Biochemist: The target is a flowering-plant acyl carrier protein: MSSTFASSPLPMTLQCTSSMRNKSTTLYLHNNLSAKAQPETLEVVQEIIAKQLSLEQSAVIPQTKFSDLGADSLDTVEIMMALEEKFGVSIGEGGAEGISTVQDAADLIEKVKASSAS

The starting binder is a nanobody, numbered sequentially along its chain: QVQLVETGGGLVQAGGSLRLSCAASGNTSSIEVMGWFRQAPGKQRELVAAINRDGRTRYADSVKGRFTISRDNTKGSVYLQMNSLKPEDTAVYYCAAFIFTEDNILKAYWGRGTQVTVSS

The predicted pose of the binder on its target:
Amino acid sequence: MSSTFASSPLPMTLQCTSSMRNKSTTLYLHNNLSAKAQPETLEVVQEIIAKQLSLEQSAVIPQTKFSDLGADSLDTVEIMMALEEKFGVSIGEGGAEGISTVQDAADLIEKVKASSAS
Amino acid sequence: QVQLVETGGGLVQAGGSLRLSCAASGNTSSIEVMGWFRQAPGKQRELVAAINRDGRTRYADSVKGRFTISRDNTKGSVYLQMNSLKPEDTAVYYCAAFIFTEDNILKAYWGRGTQVTVSS
Repeated sequence: MSSTFASSPLPMTLQCTSSMRNKSTTLYLHNNLSAKAQPETLEVVQEIIAKQLSLEQSAVIPQTKFSDLGADSLDTVEIMMALEEKFGVSIGEGGAEGISTVQDAADLIEKVKASSAS
Repeated sequence: QVQLVETGGGLVQAGGSLRLSCAASGNTSSIEVMGWFRQAPGKQRELVAAINRDGRTRYADSVKGRFTISRDNTKGSVYLQMNSLKPEDTAVYYCAAFIFTEDNILKAYWGRGTQVTVSS
């Protein structure tokens, strides 16, 4: 993003050092759109879910809830473990973040990877 | 909202038995799935056994017939009876609780883990 640079990840009160164009500070602090999953991550997540549920990958639509794909409570836990294994992440302790849809899972994985990679 | 405390780990000879206990506190009435997971050094955390509110269970293939999960819904406790232990079972064992919200959002809570070491 050529117009939205993050230099030395300073907080919202960055004053005299805004030498590059920076109007995306709000996006960093809301931790929402900047953590959206990359297409590659979403594709891998879809593949894993399809494999775990014995579905075709084309049936695993990003906005679909796991329950709508036929996953019961134990299936959903197993999917979570498969994603953690594939991406080498630990999905949120304390339940602050959760997953409901395929897209949510991909977004959370990207968010966790960004937080731990820093 | 949920806190989990594991007990019962330790050192045991191959072929021996251990019983792990996990006590949940906090908002335990909304817990749908409880389970045991393990992580050996240099490996990813894997599911060992899980049990839902209705008493349905899942086991890893490597522990079927040797481990038994049970749950006391009134106490918010889950147990893992481990028999015929093998050195390959050596790991840190974590208790976990899973809650599904009204929007079907899965939230996971983890204990601190208890060490199980099986000597040959």

Where do they meet?

Structural biologist: The binder's CDR1, CDR2 and framework meet the target's Asp72 through Glu84, a largely helical stretch mixing acidic and hydrophobic residues. CDR3 also follows the target's glycine-rich loop around Gly95 and Ile99. All structures and binding effects here are predicted, not measured. Each round mutates the parent, the best design so far, and only an improvement replaces it.

Biochemist: Any binding penalty from Thr57Asn/Phe98Leu?

Structural biologist: Yes, a predicted penalty. In the parent, CDR2's Thr57 grazes the target's Leu74, while CDR3's Phe98 rests against its Val77 and Met80. Leucine may cover that hydrophobic patch less well, but the variant's placement is unreliable, and neither mutation can be singled out.

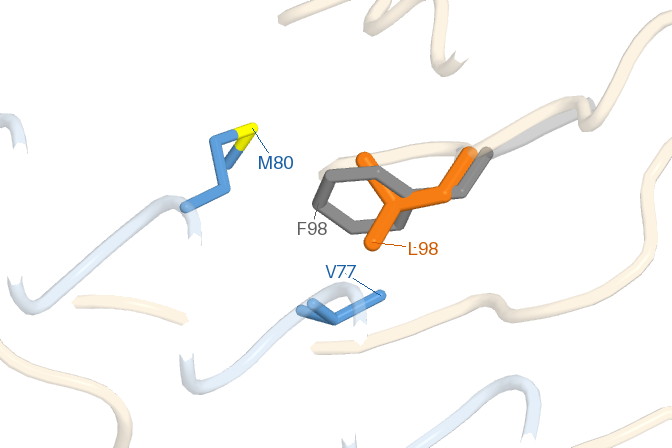
Phe98Leu laid onto the parent's pose near Val77 and Met80, with the old side chain gray, the new one orange and target residues blue. In every panel, a dashed line is a polar contact in that particular model; a bond that most other predictions lack is treated as absent in the text.

Biochemist: Does binding survive Val33Ile/Asp103Asn intact?

Structural biologist: No, it is predicted to weaken. CDR1's Val33 fits against the target's Ser73, Leu74 and Val77; CDR3's Asp103 only brushes its Lys65 and Ser100. Isoleucine might crowd the helix, though this pose is also too uncertain to tell.

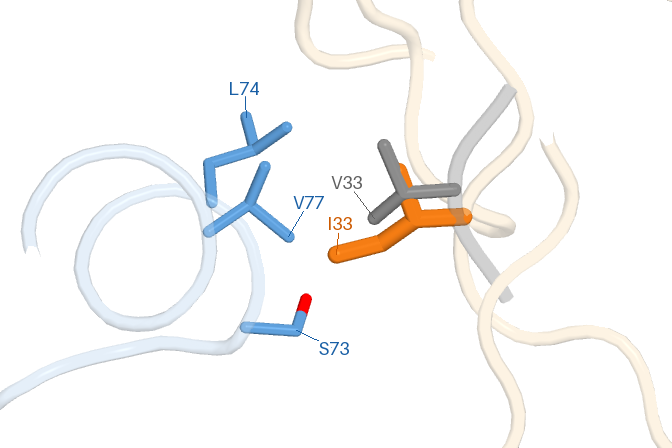
Val33Ile beside the target's Ser73, Leu74 and Val77.

Biochemist: With Asp103Glu/Tyr109Met, does the binder become less sticky?

Structural biologist: No, it is modelled as about equally sticky. Glu103 makes a backbone hydrogen bond to the target's Ser100, while Met109, also in CDR3, gives up tyrosine's contact with the target's Gly94 and Gly95. These may offset each other, or both matter little.

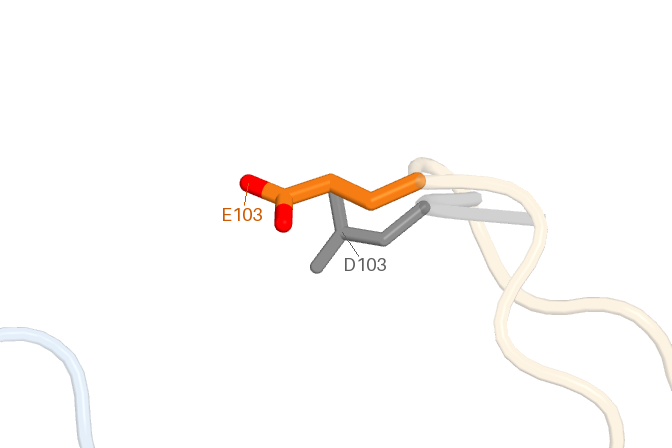
Asp103Glu, with no target residue close enough to draw.

Biochemist: If Leu106Ile/Tyr109Ser were the only difference from the parent, would binding remain the same?

Structural biologist: Yes, roughly, as predicted. In CDR3, Ile106 trades the target's Met80 for Phe66, keeping Thr76 and the backbone hydrogen bond to Ile99. Ser109 has no lasting contact, again suggesting that the tyrosine is dispensable.

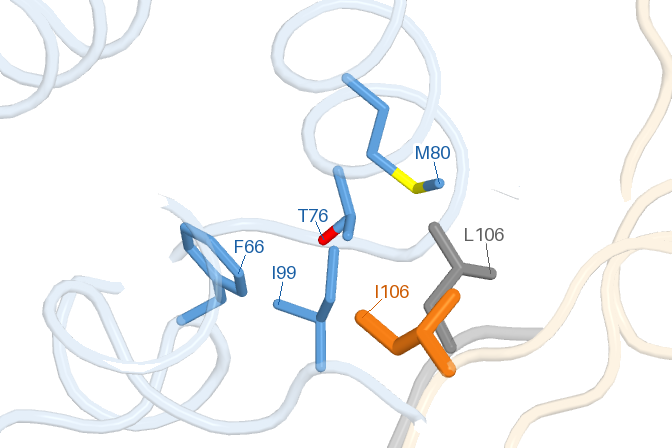
Leu106Ile among the target's Phe66, Thr76, Met80 and Ile99.

Biochemist: Does Leu106Met bring about stronger binding than the parent's?

Structural biologist: Yes, stronger binding is predicted, making this the parent. Methionine keeps leucine's contacts with the target's Thr76, Met80 and Ile99 and adds Val77. Its flexible, unbranched chain probably settles better against the helix.

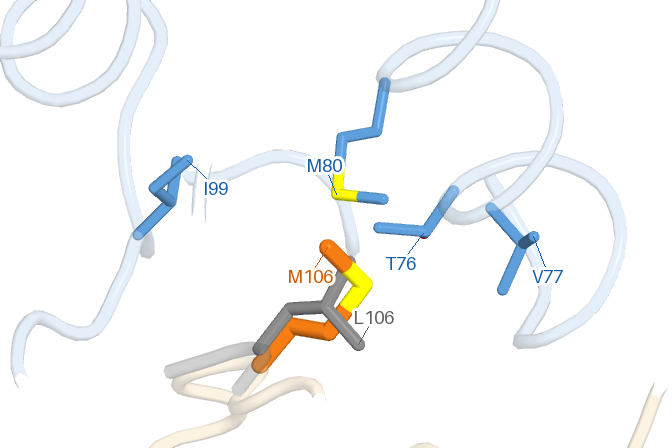
Leu106Met among the target's Thr76, Val77, Met80 and Ile99.

Biochemist: Any binding penalty from Glu32Gln/Met106Lys?

Structural biologist: Yes, a computed penalty. Lys106 loses methionine's helix packing and backbone bond, merely skimming the target's Ala96 through Gly98. A charge probably suits that hydrophobic patch poorly, although CDR1's Gln32 also loses a faint contact with the target's Ser73.

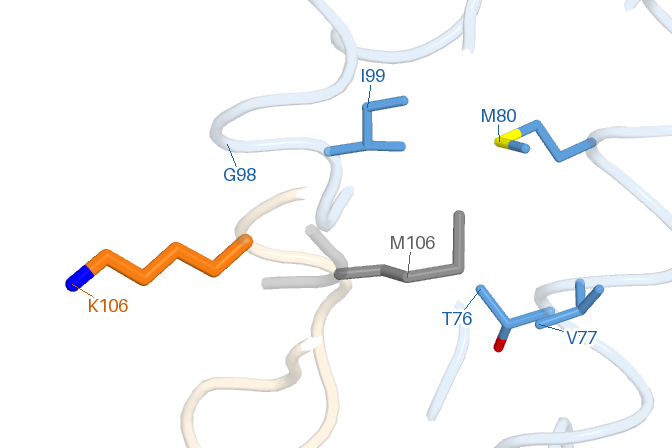
Met106Lys with the target's Thr76, Val77, Met80, Gly98 and Ile99.

Biochemist: Does binding survive Arg56Lys intact?

Structural biologist: Yes, essentially intact in the prediction. Like arginine, this CDR2 lysine forms a salt bridge with the target's Asp72 and leans on Leu74. Either long, positive side chain seems adequate.

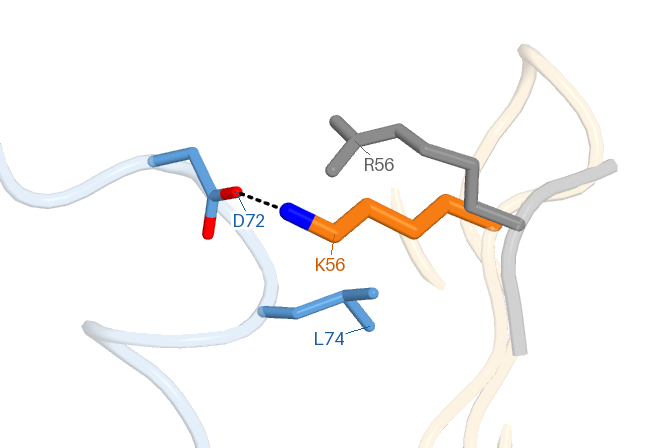
Arg56Lys beside the target's Asp72 and Leu74.

Biochemist: With Phe98Gly, does the binder become less sticky?

Structural biologist: Yes, it is predicted to be far less sticky. Glycine removes the ring covering the target's Val77 and Met80, and no dependable pose emerges. Lost hydrophobic burial and a floppier CDR3 are plausible causes.

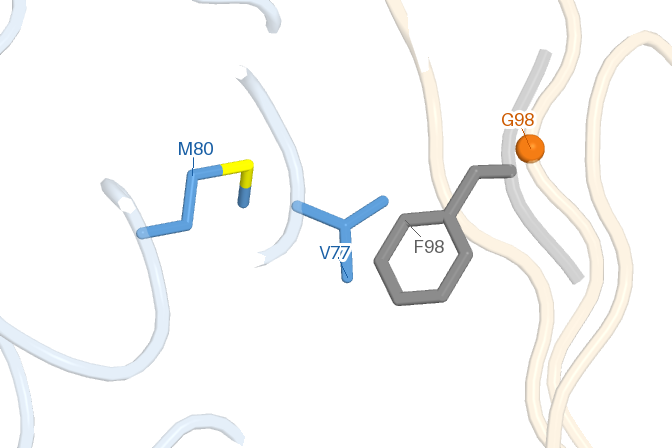
Phe98Gly near the target's Val77 and Met80.

Biochemist: If Asn52Ile/Asp103Thr were the only difference, would binding remain the same?

Structural biologist: No, it would be expected to decrease. CDR2's Ile52 touches the target's Leu74 as asparagine does, and Thr103 still grazes its Ser100, though no longer Lys65. The binder's Phe98 loses the target's Met80, which may matter, but the responsible mutation is unclear.

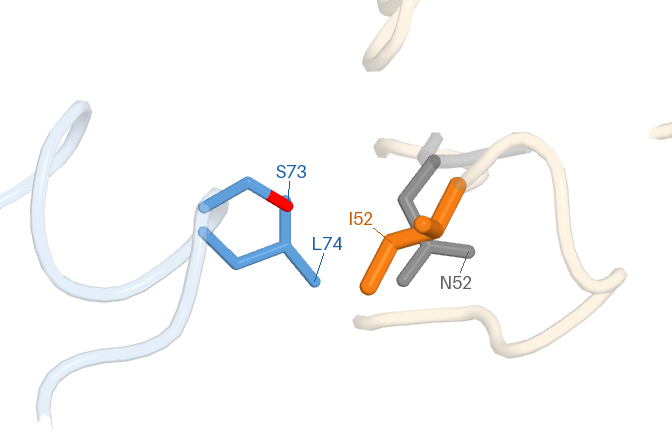
Asn52Ile beside the target's Ser73 and Leu74.

Biochemist: Does Phe100Leu bring about stronger binding?

Structural biologist: No, predicted binding about matches the parent's. This CDR3 leucine loses the ring's contacts with the target's Ser73 and Thr76, while the binder's Trp110 picks up the target's Glu93. This phenylalanine appears less critical than Phe98.

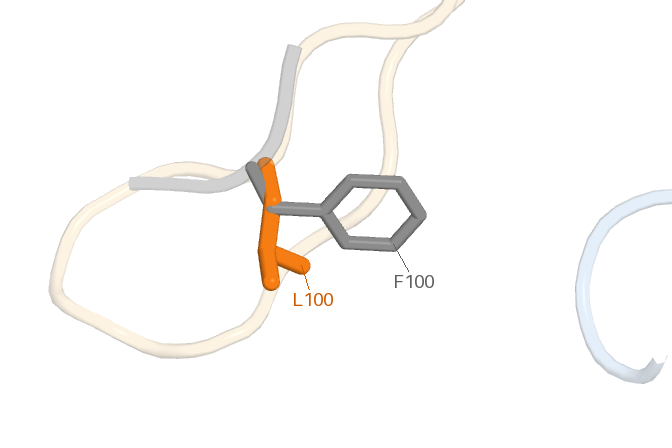
Phe100Leu, with the old binder laid onto the new pose and no target residue close enough to draw.

Biochemist: Any binding penalty from Asn104Asp/Ala108Ser?

Structural biologist: None; it's a predicted bonus, and both CDR3 mutations join the parent. Where asparagine only hovers, the binder's Asp104 hydrogen-bonds to the target's Ser67 and makes a backbone bond to Ser100. Ser108 keeps alanine's backbone bond to the target's Gly95 and adds bonds to the Gly92 and Gly94 backbone. Glycines leave the main chain accessible to small polar groups, though either mutation could explain the gain.

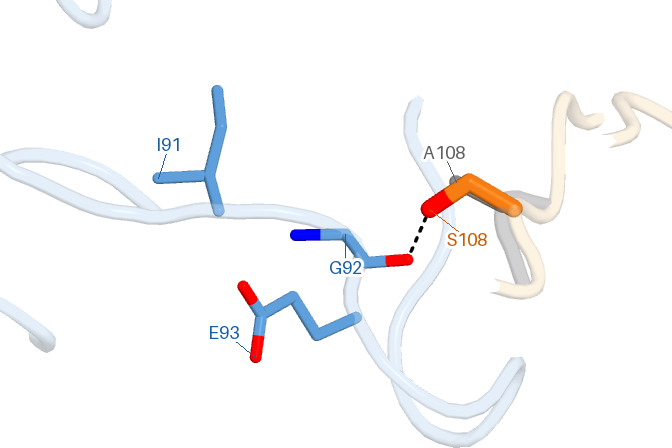
Ala108Ser beside the target's Ile91, Gly92 and Glu93.

Biochemist: Does binding survive Asp103Gly intact?

Structural biologist: Yes, the computed binding barely changes. Gly103 gains a backbone bond to the target's Ser100 as the binder's Asp104 loses its own, and Met106 sheds some packing. The original, barely engaged aspartate side chain seems to contribute little.

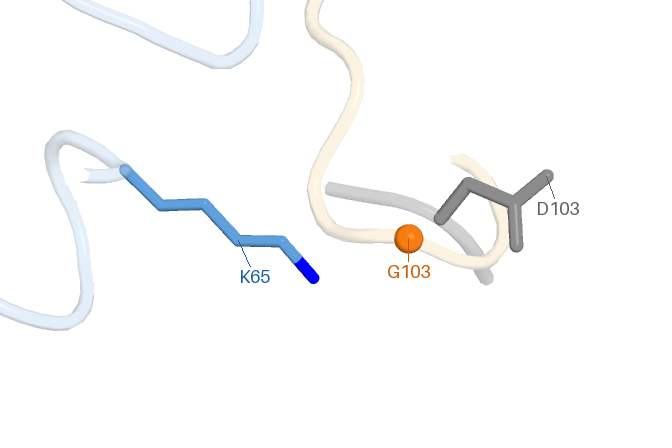
Asp103Gly near the target's Lys65.

Biochemist: With Ala50Met, does the binder become less sticky?

Structural biologist: No, about equally sticky in the model. This CDR2 alanine scarcely reaches the target's Leu74, whereas methionine lies against Leu74, Val77 and Glu78. The framework's Gln44 loses the target's Gly88, but the contacts don't clearly explain why the extra packing earns nothing.

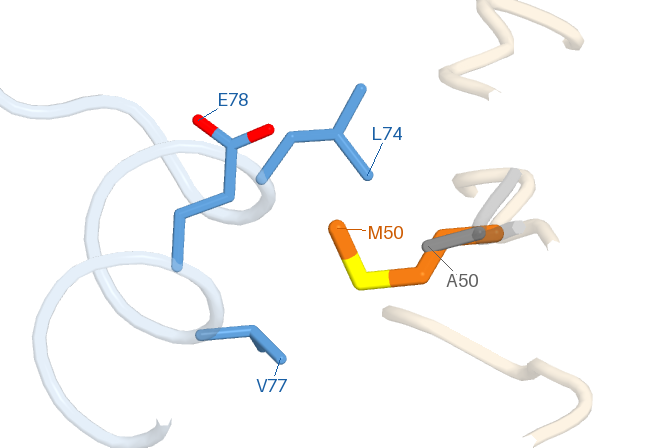
Ala50Met against the target's Leu74, Val77 and Glu78.

Biochemist: If Ile105Arg were the only difference, would binding remain the same?

Structural biologist: No, it is predicted to increase, so this becomes the parent. Isoleucine in this CDR3 position touches only the target's Gly98. Arginine stretches along Glu97 through Ser100, hydrogen-bonds to Gly98's backbone and forms a salt bridge with the target's Asp104. Reach and complementary charge apparently outweigh the backbone bonds lost nearby.

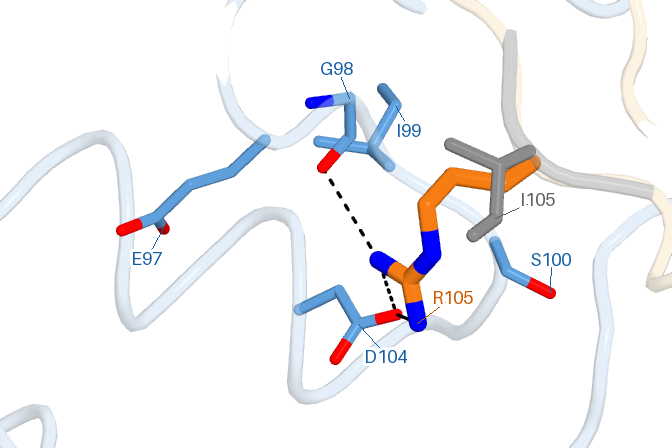
Ile105Arg with the target's Glu97, Gly98, Ile99, Ser100 and Asp104.

Biochemist: Does Asn52Asp/Phe98Pro bring about stronger binding?

Structural biologist: No, modelled binding weakens. Pro98 contacts the target's Ser73, Leu74 and Val77 but abandons Met80. Asp52 lets go of the target's Leu74, and the binder's Arg56 loses its salt bridge to the target's Asp72. Both the missing ring and an added negative charge near an acidic surface could hurt.

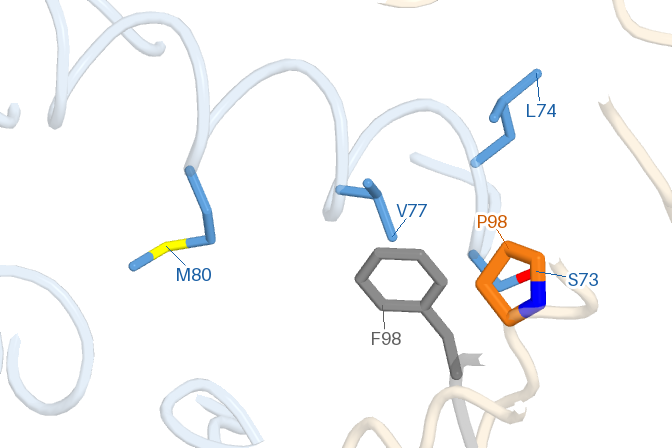
Phe98Pro with the target's Ser73, Leu74, Val77 and Met80.

Biochemist: Any binding penalty from Arg58His?

Structural biologist: Yes, a predicted penalty. This CDR2 arginine forms salt bridges with the target's Asp72, Asp75 and Glu78. Histidine still touches Leu74 and hydrogen-bonds to Glu78, but, being shorter and mostly uncharged, presumably cannot satisfy the acidic cluster.

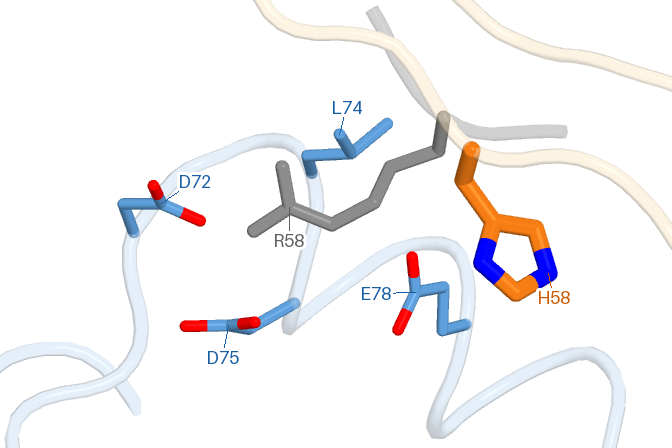
Arg58His with the target's Asp72, Leu74, Asp75 and Glu78.

Biochemist: Does binding survive Thr101Asp/Lys107Tyr intact?

Structural biologist: Yes, and it is predicted to improve, so both CDR3 mutations are kept. Tyr107 lies against the target's Glu97 and Gly98, which lysine only skims; a flat ring may suit that exposed backbone. Position 101 has no lasting contact either way, but an indirect contribution remains possible.

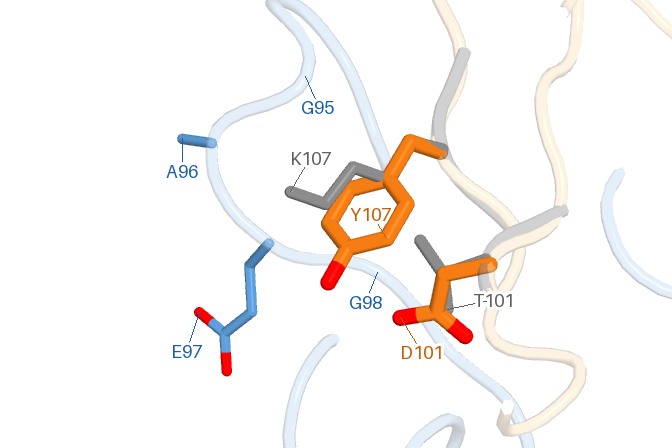
Thr101Asp/Lys107Tyr near the target's Gly95, Ala96, Glu97 and Gly98.

Biochemist: Which design comes out best?

Structural biologist: The one carrying Thr101Asp/Asn104Asp/Ile105Arg/Leu106Met/Lys107Tyr/Ala108Ser, with a confidently modelled interface and far better predicted binding than the start: QVQLVETGGGLVQAGGSLRLSCAASGNTSSIEVMGWFRQAPGKQRELVAAINRDGRTRYADSVKGRFTISRDNTKGSVYLQMNSLKPEDTAVYYCAAFIFDEDDRMYSYWGRGTQVTVSS

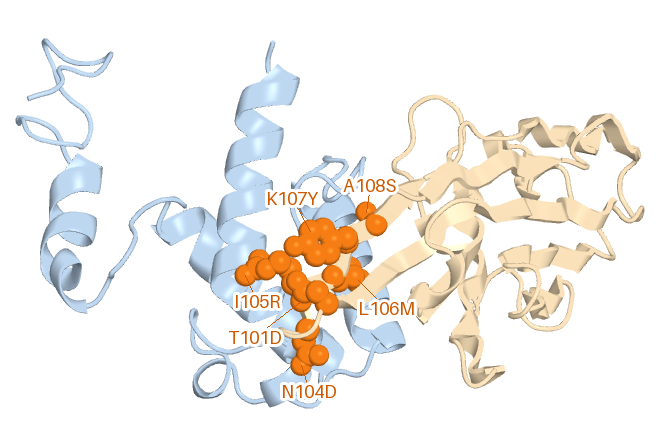
The final complex, with the target pale blue, the binder pale orange and the mutated side chains as orange spheres.

Biochemist: So what does this target want from a binder?

Structural biologist: The predictions favor hydrophobic cover for its helix, particularly Val77 and Met80, from the binder's Phe98 and Met106, with Val33 alongside. They favor positive charge against its acids: arginine at binder position 58, arginine or lysine at 56, and arginine at 105. Along its glycine-rich loop and Ser67, they favor CDR3 backbone pairing and the binder's Asp104, Tyr107 and Ser108, though those side chains are only assessed in paired mutations.

Binder positions 50, 100, 103 and 109 look more forgiving. The predictions argue against stripping the ring from 98 or putting histidine at 58 and, less certainly, against a charge at 106, extra bulk at 33 or replacing Asn52.